Mutations in a minibinder designed against a DjlA N-terminal domain-containing protein

The target is the co-chaperone DjlA N-terminal domain-containing protein from Aerosakkonema.

Target sequence: MSKYDEIFASEVQSEQKLNSEEAVAAIIFAAMFAGKEINDEEMEYLNDILSDTGVFDSYSPEEIQQTLDKITDIYNEEGSGVLFNTAINSISDEFVEIAFEGAVAVVLAEENLPEEEESFVNKLQEALDIPEDVAQEIIDDFVSA

Starting binder sequence: MSPREKRSRRYEAMIKRLVGRSIRLRRRAGLPPGTDELIAFVREKSAAYDLSDEITERLIRYVRRLAAAAEAAAR

A model of the two together, with the target as the first chain:
């Protein structure tokens, strides 16, 4: 059983709605904190990832922090599955690739079994409805290095 | 892996993601990969994240490899 399985386990949405930018952050957050406790080092890394996506270019650092606080509250109160399911039902088409890239990058940078990584990537691709050729292009960039 | 090495690998992976995305988006728009701009970007981000010179040069080689592949594909 993969530490990522809980992310995909719920069909329940939070009553707290997310906009598309928040959905990107929530998807990457869920991937980052799978199987680990929230901590300052990981939150700093997540903040840097989000700042560099371009999705939050119009956000102040304070607004990004407010977004992360909201996502953290949903995660703590309702779990990663509800957070993730809320996010994939909120995200607009233009941000889907960015969320995929970010979450895959986080997972592939961890020391995971190859089968756990493959399972996560396949389930994320399916949940975000990413075409096979687009997903493979993104994955190939990571692994060719 | 030490905590310092783990942090460095994470930020290296993040920069590689951003480089790859930039080249991919430029290709979709019919634009050249922007190699010089990406090298400058890598140097800026490496400094911001306090990455070693070795990692910075590795990232620059990565930029050149991806840019060359993108130019060959666009011939």
């Amino acid at each position: 059983m993969s530490k990522y399985d809980e992310i995909f386990a719920s069909e329940v949405q939070s009553e707290q709605k997310l906009n598309s930018e928040e959905a990107v952050a929530a998807i990457i957050f869920a991937a980052m904190f799978a199987g680990k406790e929230i901590n300052d080092e990981e939150m700093e890394y997540l903040n840097d990832i989000l700042s560099d996506t371009g999705v939050f270019d119009s956000y102040s650092p304070e607004e990004i922090q407010q977004t992360l606080d909201k996502i953290t509250d949903i995660y703590n109160e309702e779990g990663s599955g509800v957070l993730f399911n809320t996010a994939i039902n909120s995200i607009s088409d233009e941000f889907v690739e960015i969320a995929f890239e970010g979450a895959v990058a986080v997972v592939l940078a961890e020391e995971n079994l190859p089968e756990e990584e493959e399972s996560f990537v396949n389930k994320l691709q399916e949940a975000l409805d990413i075409p096979e050729d687009v997903a493979q292009e993104i994955i190939d960039d990571f692994v060719s290095a | 892996m030490s905590p310092r090495e783990k942090r460095s690998r994470r930020y290296e992976a993040m920069i590689k993601r951003l480089v790859g995305r930039s080249i991919r988006l430029r290709r979709r728009a019919g634009l050249p990969p922007g190699t010089d701009e990406l090298i400058a970007f890598v140097r800026e981000k490496s400094a911001a994240y306090d990455l070693s010179d070795e990692i910075t040069e590795r990232l620059i080689r990565y930029v050149r490899r991806l840019a060359a592949a993108a130019e060959a594909a666009a011939r």

All structures and effects described here are computed predictions, and real binding may differ.

Round 1 mutates Arg24 to Tyr in the binder's first helix. The arginine forms salt bridges with target Glu101 and Asp141 and rests against Glu137 and Ile138. The binder's predicted hold becomes much looser, and the mutation is discarded. The variant cannot be placed reliably on the target, probably because a neutral ring cannot pair with these carboxylates.

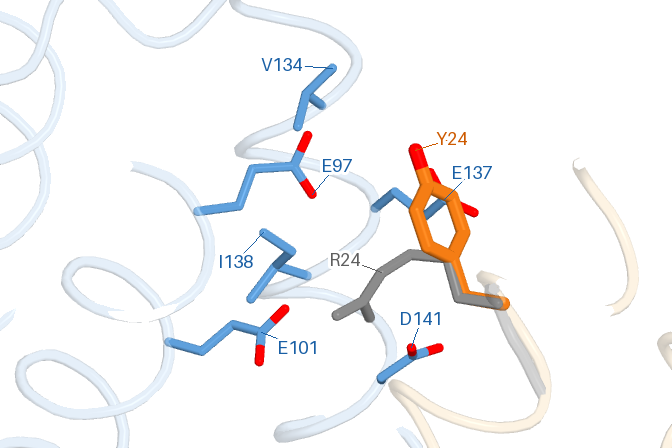
Arg24 (gray) to Tyr (orange), overlaid on the parent pose, with target residues including Glu101, Glu137 and Asp141 in blue. Throughout, dashed lines are the polar contacts of just the one model drawn; only those that persist from model to model count as bonds in the text.

Round 2 mutates Asp36 to Glu in the binder's second helix, where the aspartate has no lasting contact with the target. The variant is predicted to bind no differently and is not kept. Glutamate also makes no stable contact, so the added length presumably goes unused.

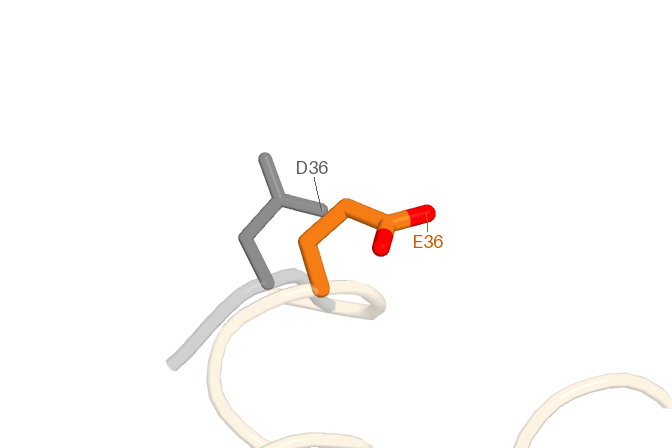
Asp36 to Glu, with no target residue near enough to show.

Round 3 mutates Arg10 to Trp in the first helix. The arginine pairs with target Glu42 and Glu110, lies against Tyr45 with a backbone hydrogen bond, and sits near the similarly charged Lys36. The variant is predicted to bind more strongly and becomes the parent sequence. Tryptophan keeps the Tyr45 contacts and leans on Glu41 and Glu42. Its broad ring may cover enough surface to outweigh the lost salt bridges.

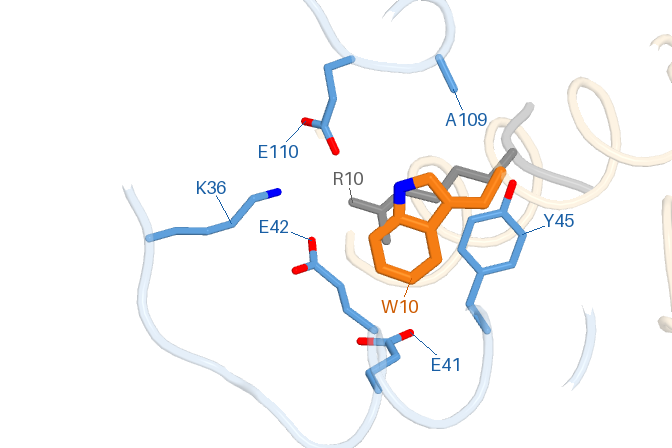
Arg10 to Trp beside target Lys36, Glu41, Glu42, Tyr45 and Glu110.

Round 4 mutates binder Arg9 to Tyr, replacing a side chain that pairs with target Glu111 and hydrogen-bonds to the Ala109 backbone. The computed effect is a probable wash, and Arg9 stays. Tyrosine finds no consistent partner, which suggests that the arginine's contacts contribute little.

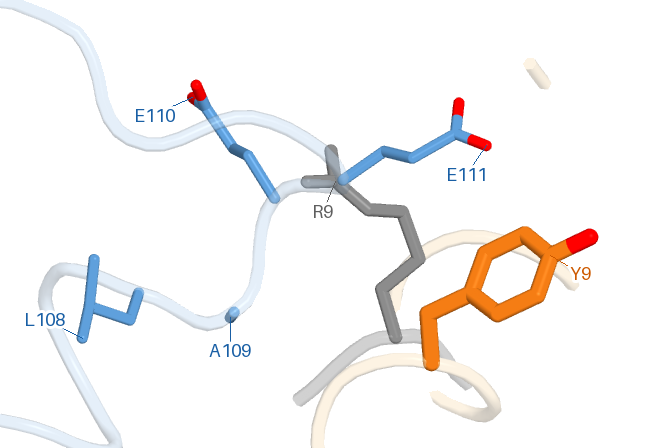
Arg9 to Tyr near target Ala109 and Glu111.

Round 5 mutates Lys45 to Met in the second helix, where the lysine forms a salt bridge with target Asp52. The mutation does not move predicted binding and is set aside. Methionine only grazes Asp52, so this charge pair appears dispensable.

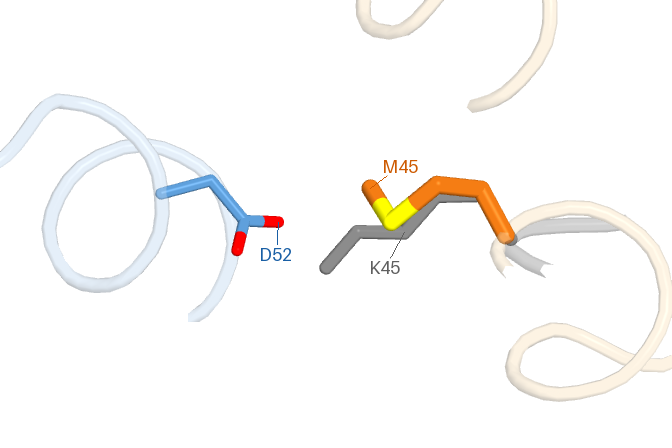
Lys45 to Met beside target Asp52.

Round 6 mutates Gly20 to Gln in the first helix, where the glycine scarcely reaches target Asp141. The modelled hold is tighter, and the variant becomes the parent sequence. Glutamine lies against Asp141 and hydrogen-bonds to its backbone. Binder Arg27 gains a salt bridge with Asp141, while binder Tyr62 and Arg65 lose hydrogen bonds to the target backbone. The amide probably helps by filling empty space with a suitable polar group, and glutamine also favors a helix more than glycine does.

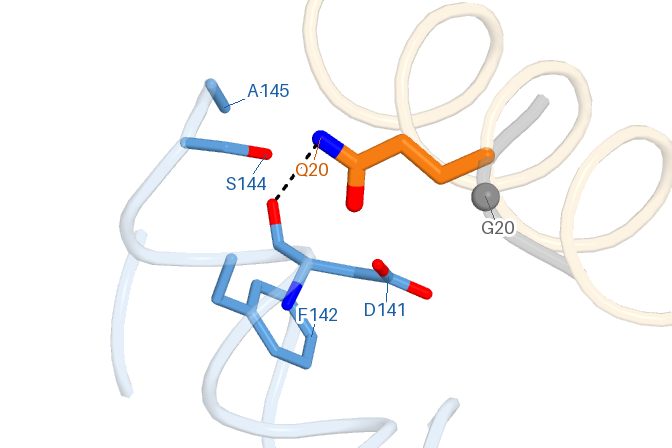
Gly20 to Gln near target Asp141, Phe142, Ser144 and Ala145.

Round 7 repeats Arg24 to Tyr in the new parent sequence, where the arginine still bridges target Glu101 and Asp141 and touches Glu137 and Ile138. The variant is predicted to bind far worse and is dropped. Again no dependable binding arrangement emerges, suggesting that Trp10 and Gln20 cannot compensate for the missing arginine.

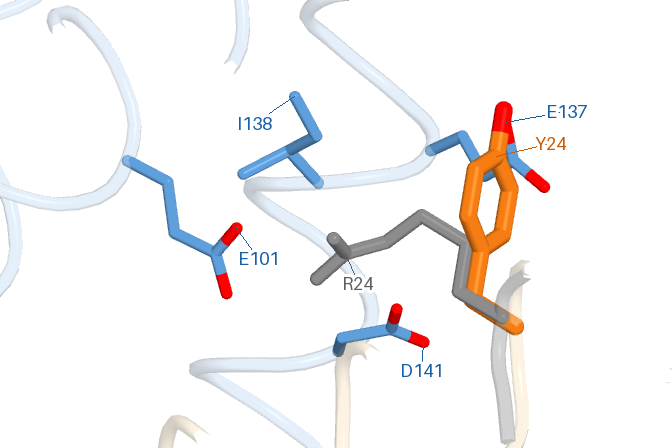
Arg24 to Tyr, overlaid on the parent pose, with target Glu101, Glu137, Ile138 and Asp141.

Round 8 mutates Arg28 to Gln, farther along the first helix, where the arginine pairs with target Glu97 and Glu137. In the model, the variant seems to bind much less strongly than the parent sequence, which is retained. Glutamine makes no lasting contact. Binder Gln20, Arg24 and Arg27 lose polar bonds to Asp141, although binder Lys6 gains salt bridges with Glu42 and Glu110. The charge at position 28 probably secures this end of the helix.

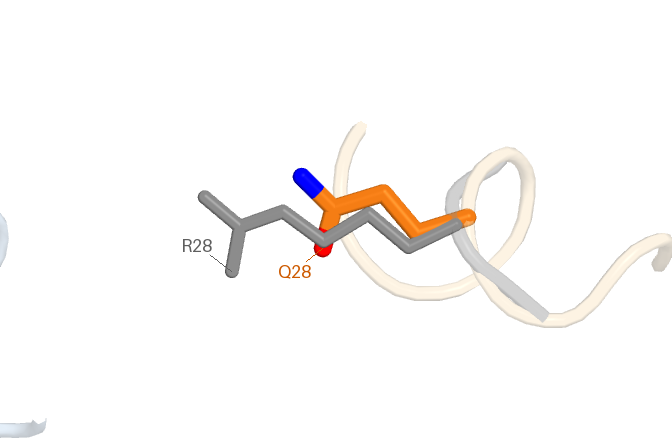
Arg28 to Gln, with the parent binder overlaid on the new pose and no target residue near enough to show.

Round 9 mutates binder Arg24 to Ser, again at the position that links target Glu101 and Asp141. The prediction is a large impairment, and the mutation is rejected. The binder's placement becomes uncertain. Since a small side chain fares as poorly as tyrosine, bulk alone is unlikely to explain the earlier losses.

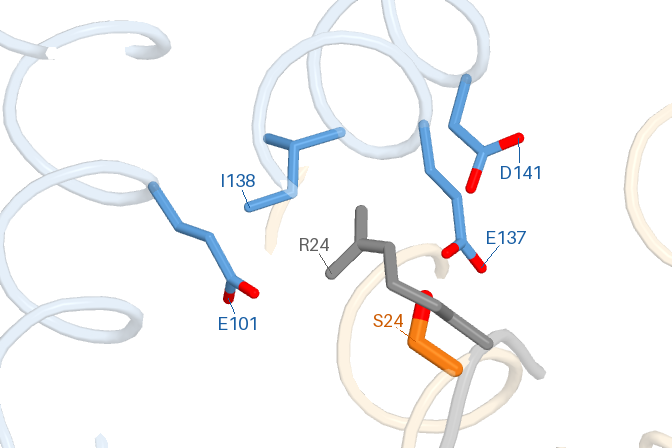
Arg24 to Ser among target Glu101, Glu137, Ile138 and Asp141.

Round 10 mutates Leu18 to Gln in the first helix, where the leucine rests against target Asp52. The mutation sharply impairs predicted binding and is not carried forward. No reliable complex is obtained. The Asp52 contact hardly explains so large an effect, though leucine may also support the binder's own hydrophobic packing.

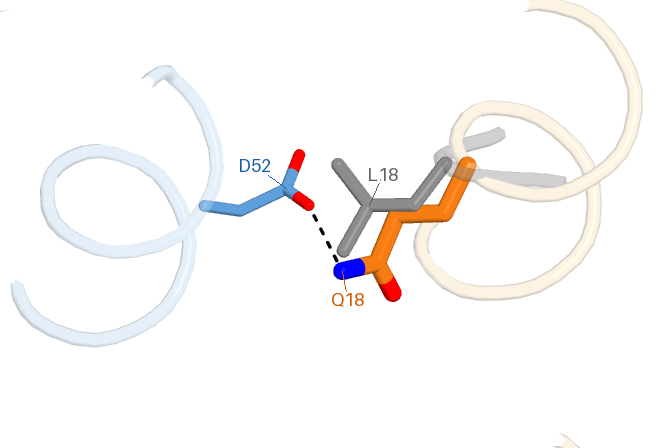
Leu18 to Gln beside target Asp52.

Round 11 mutates binder Arg28 to Tyr, at the position paired with target Glu97 and Glu137. The predicted hold is far looser, so Arg28 remains. Tyrosine does not engage the target consistently, binder Gln20 loses its hydrogen bond, and binder Arg24 slips off Glu137. As with glutamine, the likely cause is the loss of a positive charge facing acidic residues.

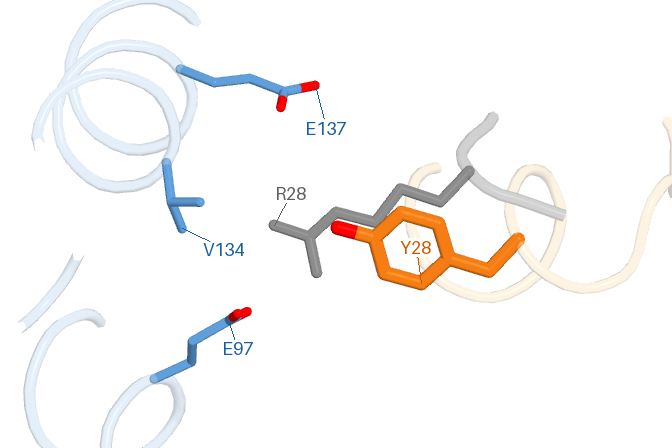
Arg28 to Tyr near target Glu97, Val134 and Glu137.

Round 12 mutates binder Trp10 to Lys, replacing the ring that lies against target Glu41, Glu42 and Tyr45. The variant is expected to bind about equally well, and Trp10 is retained. Lysine keeps contact with Tyr45 and forms a salt bridge with Glu42, which may offset the lost ring surface. The contacts do not explain why lysine matches tryptophan when arginine falls short.

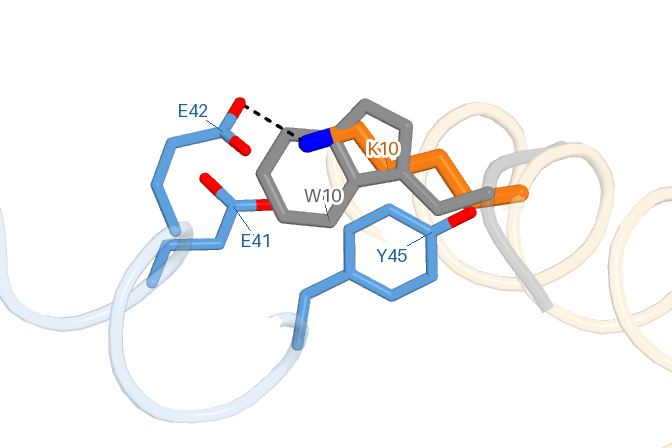
Trp10 to Lys beside target Glu41, Glu42 and Tyr45.

Round 13 mutates binder Gln20 to Ile. The glutamine touches target Asp141 and hydrogen-bonds to its backbone. The variant is predicted to bind less strongly than the parent sequence and is discarded. Isoleucine contacts Asp141 and Phe142, while binder Trp10 shifts from Glu41 and Glu42 toward Met32. The nonpolar side chain cannot supply the hydrogen bond, which may account for the decline.

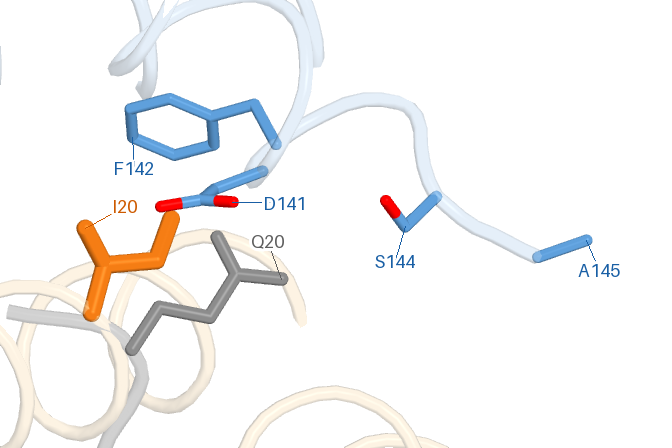
Gln20 to Ile near target Asp141 and Phe142.

Round 14 mutates binder Arg24 to Lys, keeping a positive charge between target Glu101 and Asp141. The computed result is a severe impairment, and the parent sequence stands. This variant also lacks a trustworthy position on the target. Charge alone is apparently insufficient, and the site probably needs arginine's reach and its broad guanidinium group, which can bridge separate carboxylates.

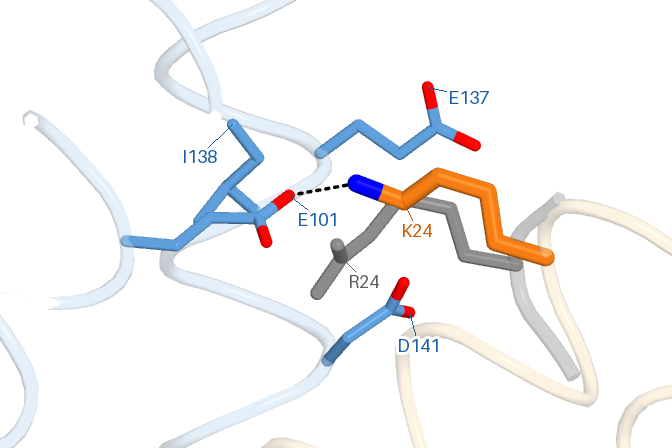
Arg24 to Lys among target Glu101, Glu137, Ile138 and Asp141.

Round 15 mutates binder Gln20 to Arg, again replacing the amide bonded to the backbone of target Asp141. The mutation greatly weakens predicted binding and is not kept. Arginine touches Asp141 and Phe142 but forms neither that hydrogen bond nor a salt bridge. Binder Arg27 loses its pairing with Asp141, and binder Arg21 and Arg24 lose packing against Glu101 and Ile138, respectively. Another long, positive side chain may crowd and repel these neighboring arginines.

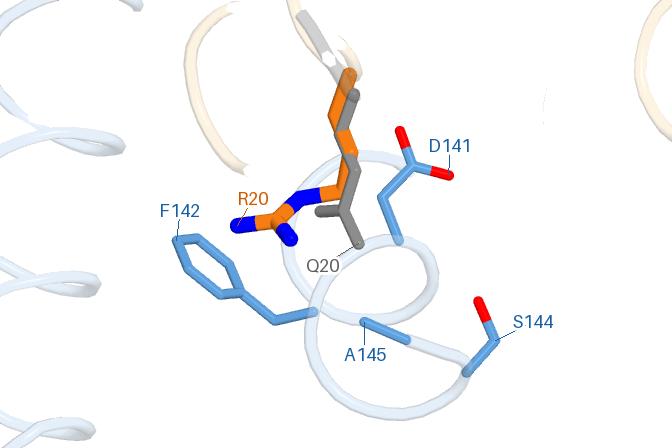
Gln20 to Arg near target Asp141 and Phe142.

Round 16 mutates Arg17 to Phe in the first helix. The arginine lies against target Glu101, Ala105 and Phe142 without forming a salt bridge. The predicted hold is much tighter, and the variant becomes the parent sequence. Phenylalanine settles against Thr53, Ile98, Glu101, Gly102 and Ala105, while binder Ala13 and Lys16 take up contact with Phe142. Some polar bonds from binder Gln20, Arg27 and Arg28 are lost or change partners. This largely nonpolar patch, where small glycine and alanine residues leave room, probably suits an aromatic ring better than an unpaired charge.

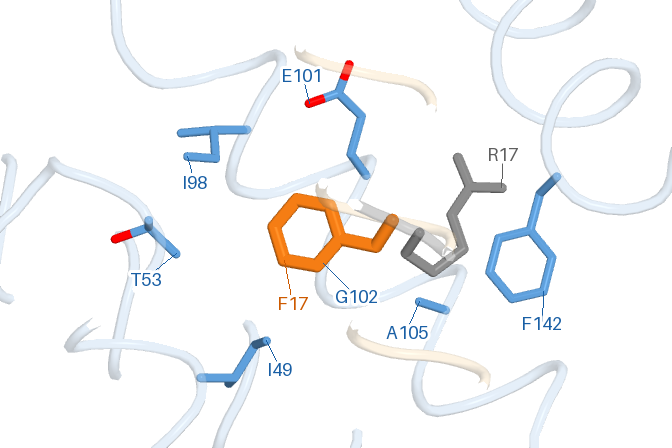
Arg17 to Phe among target Thr53, Ile98, Glu101, Gly102 and Ala105.

The best design combines Arg10 to Trp, Gly20 to Gln and Arg17 to Phe. It is predicted to bind far better than the starting design, with a confidently modelled interface.

Final binder sequence: MSPREKRSRWYEAMIKFLVQRSIRLRRRAGLPPGTDELIAFVREKSAAYDLSDEITERLIRYVRRLAAAAEAAAR

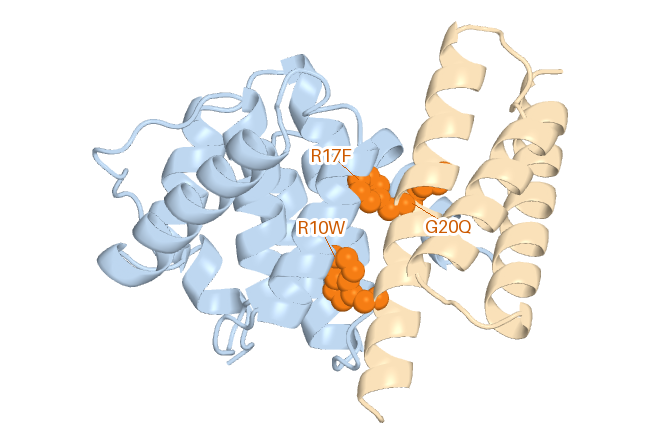
The final complex, with the target in pale blue, the binder in pale orange and the mutated side chains as orange spheres.

The predictions favor a binder whose first helix presents nonpolar side chains to the target's hydrophobic surface and arginines to the adjoining acidic patch. Position 17 favors an aromatic ring against target Ile98, Gly102 and Ala105, with leucine retained at position 18. In the final model, binder Trp10 lies against target Met32, Tyr45, Ile49 and Val106, although lysine served comparably before Phe17 was introduced. Position 20 favors a neutral amide, which in the final model bonds to the backbone of target Ile138. Arginine is preferred at position 24, facing target Glu101, Glu137 and Asp141, and at position 28, facing Glu97. Binder positions 9, 36 and 45 tolerate the substitutions tried without predicted gain. The predictions argue against replacing Arg24, even with lysine, neutralizing Arg28, placing glutamine at position 18, or placing isoleucine or arginine at position 20.